Sequence variants of a minibinder against TsaE

The target is the tRNA threonylcarbamoyladenosine biosynthesis protein TsaE from Alphaproteobacteria.

Target sequence: MSGPAGRCSIFLADEAATIAFGARLADLLEAGDCLLLNGDLGMGKSTLARALIRARAGAPDLDVPSPTFTLVQAYETVPPIFHFDLYRLGDPSELVELGLDEALSEGISLIEWPERGGDELPGDAIAITFAEEGAGRRLVLSAPDAVVTRLSPAFSDLAT

Starting binder: GIRPNAGGLNLEVYVSLLDPDTYLVEILMGGYVYEAEVPKKERAKIRELFRLIVAWMAASDIPKAAKKLQAFIKKHIEKVRIRPAN

Folding the sequences together gives this model.
Amino acid sequence: MSGPAGRCSIFLADEAATIAFGARLADLLEAGDCLLLNGDLGMGKSTLARALIRARAGAPDLDVPSPTFTLVQAYETVPPIFHFDLYRLGDPSELVELGLDEALSEGISLIEWPERGGDELPGDAIAITFAEEGAGRRLVLSAPDAVVTRLSPAFSDLAT
Amino acid sequence: GIRPNAGGLNLEVYVSLLDPDTYLVEILMGGYVYEAEVPKKERAKIRELFRLIVAWMAASDIPKAAKKLQAFIKKHIEKVRIRPAN
């Protein structure tokens, strides 16, 4: 059984860089893609997710609420986007009833606080870990090698 | 082909935790917000909602699948209010 084969380290200087990165990812993600967003509160996870959703919808002013108490949001995009925030998740088994299987089969899944999901989350997902680096953010992206290659246009000029 | 979201319901779905035993389901559709409080013991209704959403977006007969989704929403909704402007 193979784990993630590819890794990339990405530096984002500011919020505008995070927004631009989210928009680039939107063009490259496909139905079935699952993006796990790891990192502490305030690291830009929701900013990335919002930018991605707005870009996929073709609606730069789309009101994408922060899901601080919302467990799942679904958007009528093509494919549909499902945005999960698992911070308040009671038990990982709830994810099936909250539409996780449907999201993974037909949509693009954006998942904040994925450690709360335990074994319900796919092992071959696209994992992004946010950390502070100076005034900016360091993102480590991990995914199967073929997926890293597919996504590389979003970050090839940002990889360090 | 023609993308399904363009013929759509202007749909957004929010499921949040109202209290430890209850979900709040808010469905923005058209000009309205449809709300239901769903006890966790009845959470299979939420999965059925998402199954119907996915089926609608993948359907060969989009209008038929949309009617099924709308009927489900209307059957299980406790409250309707005007959708805020974007």

All structures here, and the effects of every replacement, are computed predictions rather than measurements.

Trial 1. Each trial alters the reference, the best binder so far, initially the starting sequence. Is Arg47Tyr a gain, a loss or neutral for predicted binding?

Result: A loss. In the binder's first helix, Arg47 forms salt bridges with target Asp101 and Glu102. Tyrosine still lies against target Val96 and Glu97 but has no positive charge to sustain those bridges, which probably explains the decline.

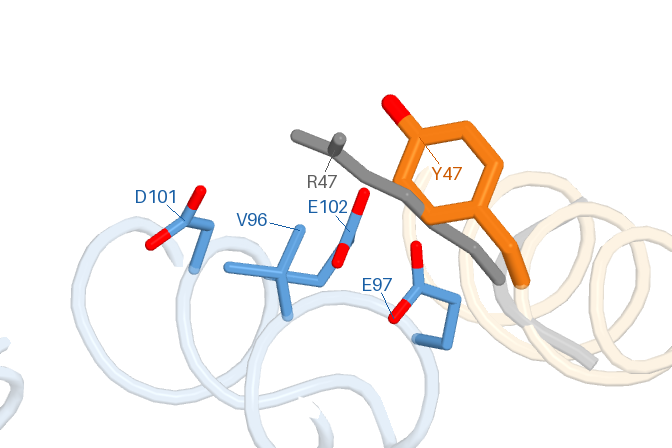
Arg47Tyr, with the old side chain gray, the new one orange, and target Val96, Glu97, Asp101 and Glu102 blue. Dashes in these pictures mark polar contacts in a single prediction; only those that persist from model to model count as bonds in the text.

Trial 2. What would you expect from Ile46Met?

Result: Expect much stronger binding; this becomes the reference. The side chain, also in the first helix, moves its contact from target Leu98 to Glu97, while binder Tyr23 switches its hydrogen bond from target Glu94 to Glu97. Long, unbranched methionine may fit this surface more easily than isoleucine.

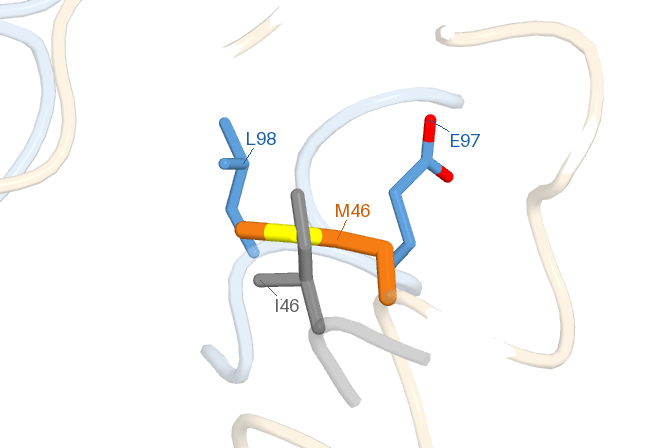
Ile46Met beside target Glu97 and Leu98.

Trial 3. Would Met46His/Phe50Tyr be worth keeping?

Result: No, predicted binding declines sharply. Histidine hydrogen-bonds to the backbone of target Glu97, but binder Tyr23 loses its bond to that residue. One helical turn along, tyrosine lacks phenylalanine's contact with target Val72. Added polarity may suit this partly hydrophobic patch poorly, though neither replacement can be blamed individually.

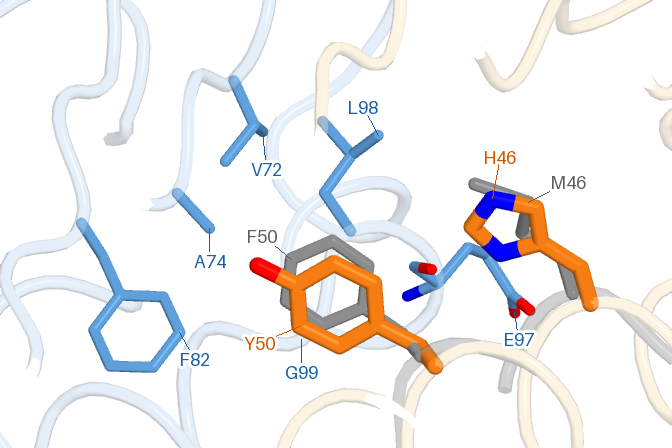
Met46His/Phe50Tyr among target Val72, Ala74, Phe82, Glu97, Leu98 and Gly99.

Trial 4. How would you label Arg43Lys: gain, loss or neutral?

Result: Neutral for predicted binding, so Arg43 stays. Either side chain forms a salt bridge from the binder's first helix to target Glu97, suggesting that the shared positive charge matters more than its exact shape.

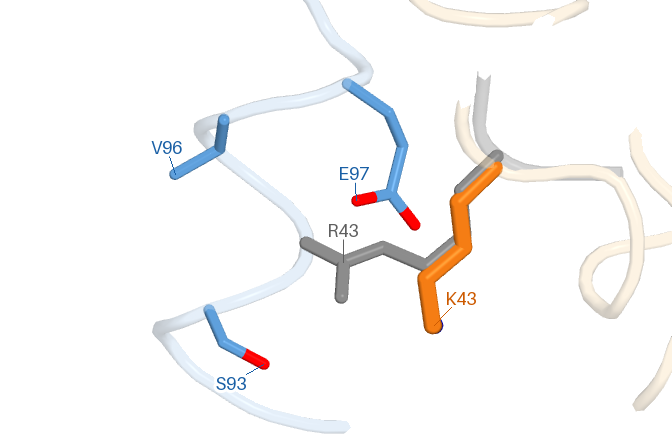
Arg43Lys near target Ser93, Val96 and Glu97.

Trial 5. What should happen if Phe50Met is applied?

Result: Expect stronger binding; this is the new reference. Methionine keeps target Leu98 and adds Glu97, giving up Val72, Phe82 and Gly99. Elsewhere, binder Glu12 gains a backbone hydrogen bond with target Ala74. A flexible side chain may let the helix settle better, but the contacts do not clearly explain the gain.

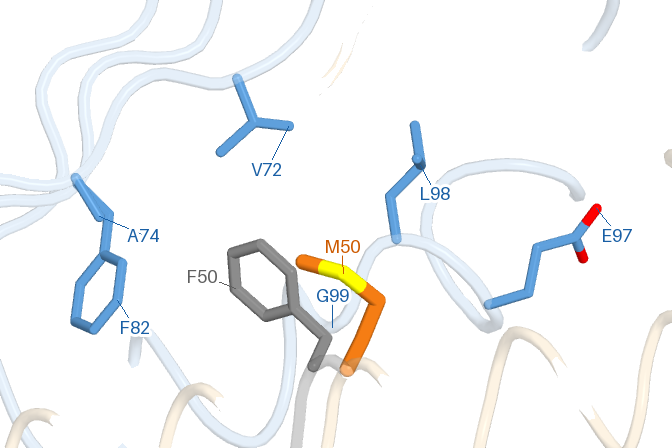
Phe50Met among target Val72, Ala74, Phe82, Glu97, Leu98 and Gly99.

Trial 6. Is Met46Ser worth adopting?

Result: No, modelled binding weakens. Serine still touches target Glu97, but binder Glu12 loses its backbone bond with target Ala74. A short, polar side chain probably fills the space less well than methionine, which is retained.

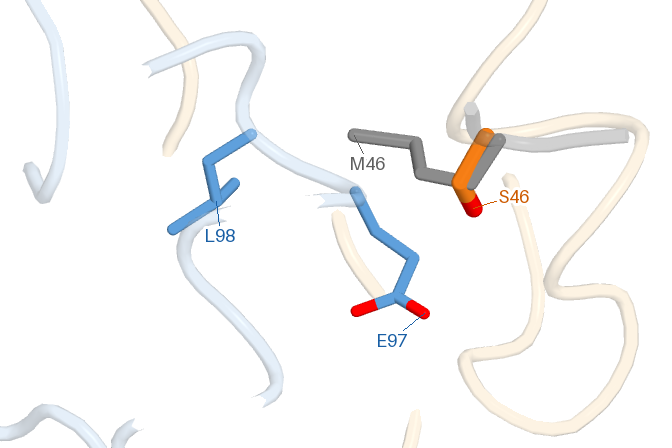
Met46Ser beside target Glu97 and Leu98.

Trial 7. Does Glu12Asp count as a gain, a loss or neutral?

Result: Neutral in the prediction, and the reference stands. In the binder's first strand, aspartate preserves the backbone bond to target Ala74. Although shorter, it also leaves a negative charge close to target Glu76, so any repulsion presumably persists.

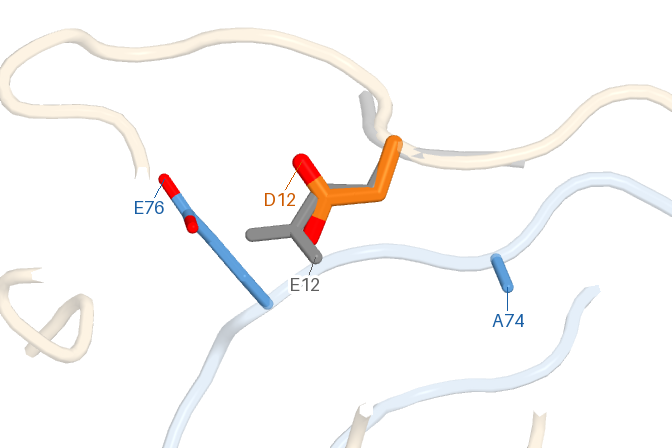
Glu12Asp near target Ala74 and Glu76.

Trial 8. What would you expect of Gly1Pro/Lys40Arg?

Result: Expect roughly unchanged binding; neither is kept. Proline loses the binder's N-terminal backbone bonds to target Arg56 and Val78. In a binder loop, Arg40 preserves the salt bridge with target Glu94 and adds a hydrogen bond to the backbone of target Arg88. The binder shifts position, and gains and losses may cancel.

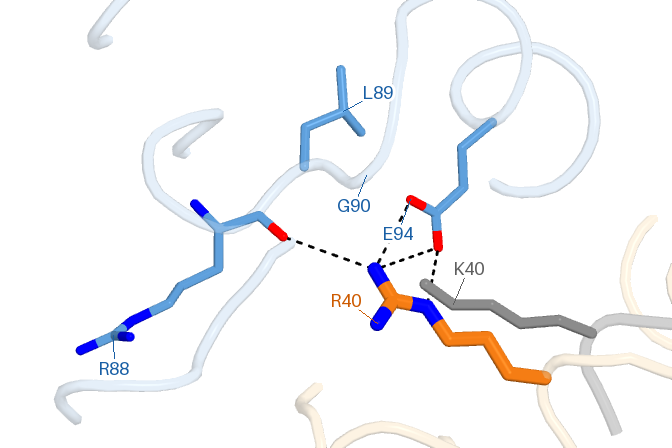
Lys40Arg near target Arg88, Leu89, Gly90 and Glu94.

Trial 9. Would Leu9Gly earn a place in the binder?

Result: Not especially; predicted binding barely changes, and leucine stays. This loop residue only grazes target Glu76, and glycine makes similarly faint contact with target Leu62 and Glu76. The side chain seems to contribute little.

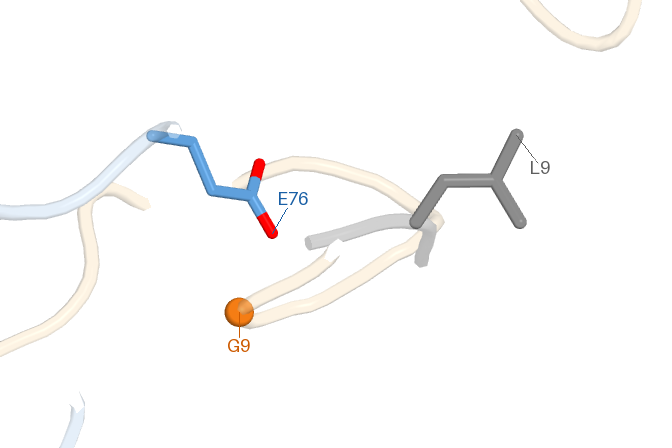
Leu9Gly near target Glu76, with the old binder overlaid on the new pose.

Trial 10. Is Ala6Trp a gain, a loss or neutral?

Result: Neutral for computed binding, so it is set aside. Alanine in this binder loop just brushes target Glu76, and tryptophan finds no lasting partner. A large ring probably offers little without a surface to rest on.

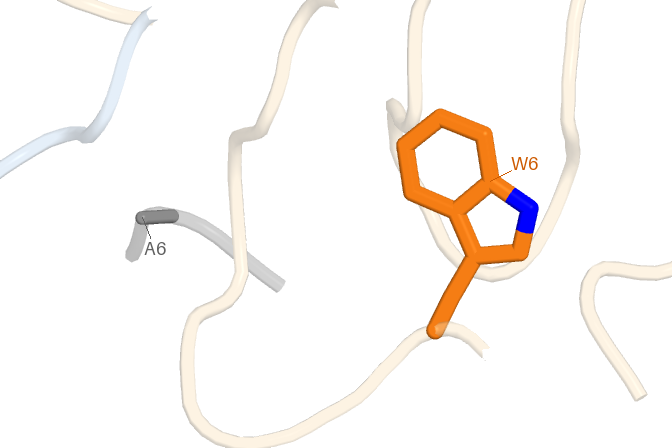
Ala6Trp, with the old binder overlaid on the new pose and no target residue close enough to draw.

Trial 11. What is the likely effect of Arg43Tyr?

Result: Expect much weaker binding. Tyrosine rests against target Glu97 and Leu98, but arginine's salt bridge to Glu97 and hydrogen bond to the backbone of target Ser93 disappear, and the binder moves. Since lysine is tolerated here, positive charge appears to be what is missing.

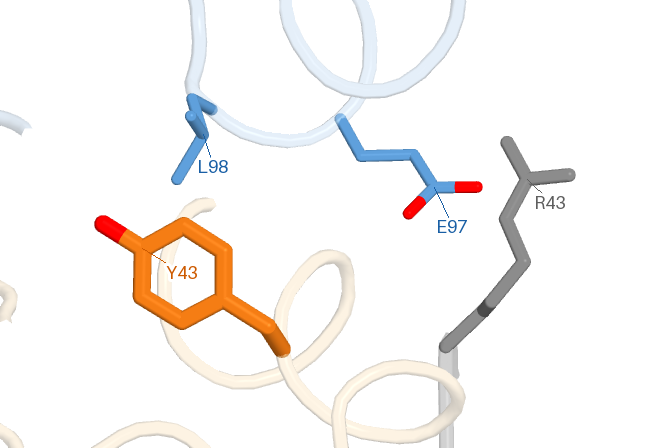
Arg43Tyr beside target Glu97 and Leu98, with the old binder overlaid on the new pose.

Trial 12. Should Val15Phe/Met46Arg be kept?

Result: No, predicted binding falls steeply. In the binder's first strand, Phe15 keeps the backbone bonds to target Leu71 and Val72 and also reaches Leu98. Binder Arg46 adds a salt bridge to target Glu97, while binder Glu12 loses its bond to target Ala74. The larger side chains may crowd the interface, but their effects cannot be separated.

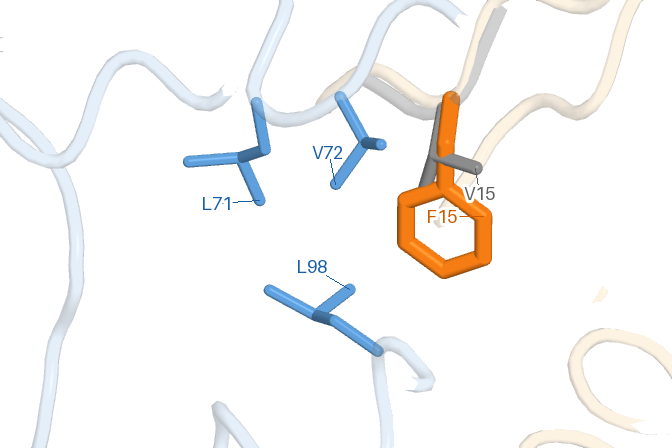
Val15Phe beside target Leu71, Val72 and Leu98.

Trial 13. Which label fits Leu11Arg/Glu12Leu: gain, loss or neutral?

Result: A predicted gain, and both enter the reference. At the end of the binder's opening loop, Arg11 trades leucine's contacts with target Pro65, Gln73 and Tyr75 for a salt bridge and a backbone hydrogen bond to Glu76. Binder Leu12 loses the bond to target Ala74 but meets Tyr75 and removes a negative charge near Glu76. Better charge matching plausibly explains the pair's advantage.

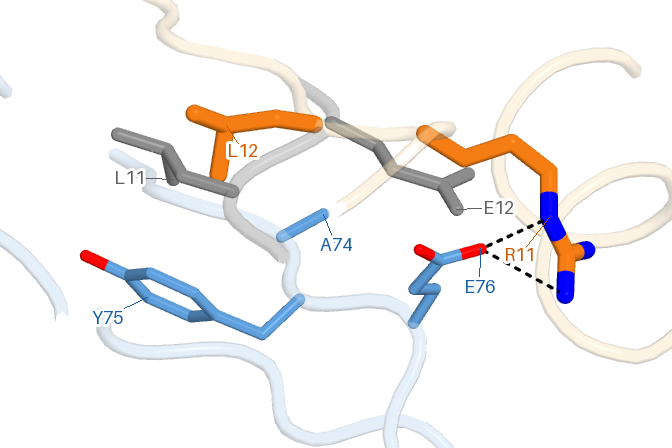
Leu11Arg/Glu12Leu near target Ala74, Tyr75 and Glu76, with the old binder overlaid on the new pose.

Trial 14. What would you expect with Arg11Tyr/Met50Leu?

Result: Expect weaker binding, so the reference holds. Binder Tyr11 touches target Tyr75 but forfeits the Glu76 salt bridge, while binder Leu50 keeps target Leu98 and loses Glu97. Either the lost charge or leucine's shorter, branched shape could contribute.

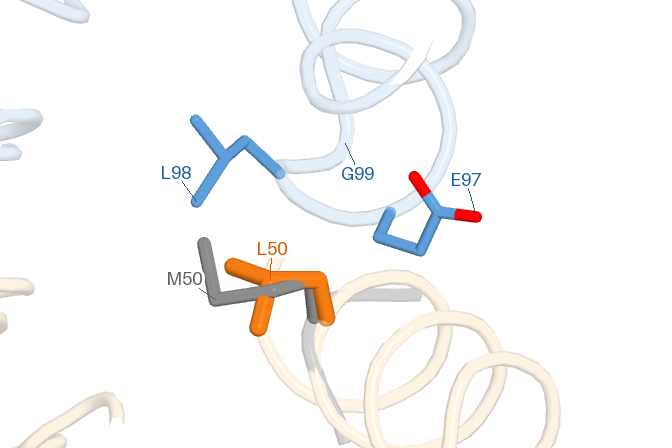
Met50Leu beside target Glu97, Leu98 and Gly99.

Trial 15. Is Ser16Thr worth carrying forward?

Result: Not especially; modelled binding is about the same, and serine stays. In the binder's first strand, threonine keeps the contact with target Thr70 and also reaches Phe69, but its extra methyl group brings no evident benefit.

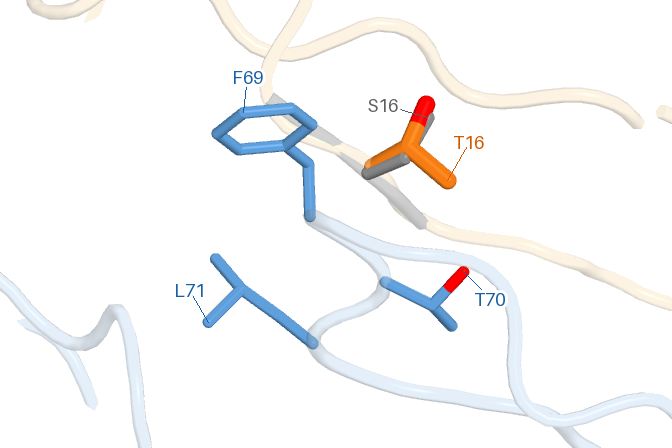
Ser16Thr beside target Phe69, Thr70 and Leu71.

The best design overall carries Leu11Arg/Glu12Leu/Ile46Met/Phe50Met. Its interface is modelled with confidence, and its predicted binding is far better than the starting binder's.

Final sequence: GIRPNAGGLNRLVYVSLLDPDTYLVEILMGGYVYEAEVPKKERAKMRELMRLIVAWMAASDIPKAAKKLQAFIKKHIEKVRIRPAN

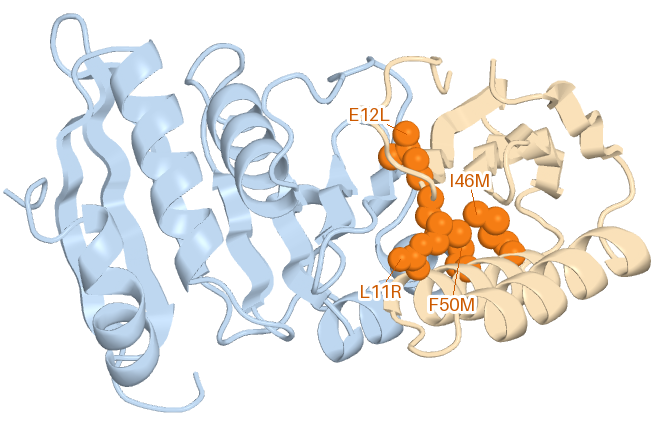
The final complex, with the target pale blue, the binder pale orange, and side chains that differ from the start as orange spheres.

The predictions favor a binder that grips TsaE with a strand and a helix. Binder Val13, Val15 and Leu17 make backbone bonds along the target stretch from Phe69 to Ala74. Beside them, the favored pairing is a positive residue at binder position 11 and a nonpolar one at 12, facing target Glu76 and Tyr75 respectively.

On the binder's helix, the predictions favor positive charges toward the target's acidic residues: arginine or lysine at 43 for Glu97, and arginine at 47 for Glu102. Flexible, nonpolar methionines fare best at binder positions 46 and 50, against target Glu97 and Leu98.

They disfavor tyrosine at binder position 43 or 47, serine at 46, and the combinations Met46His/Phe50Tyr, Val15Phe/Met46Arg and Arg11Tyr/Met50Leu. Adding bulk at binder position 6 or removing it at 9 makes little predicted difference.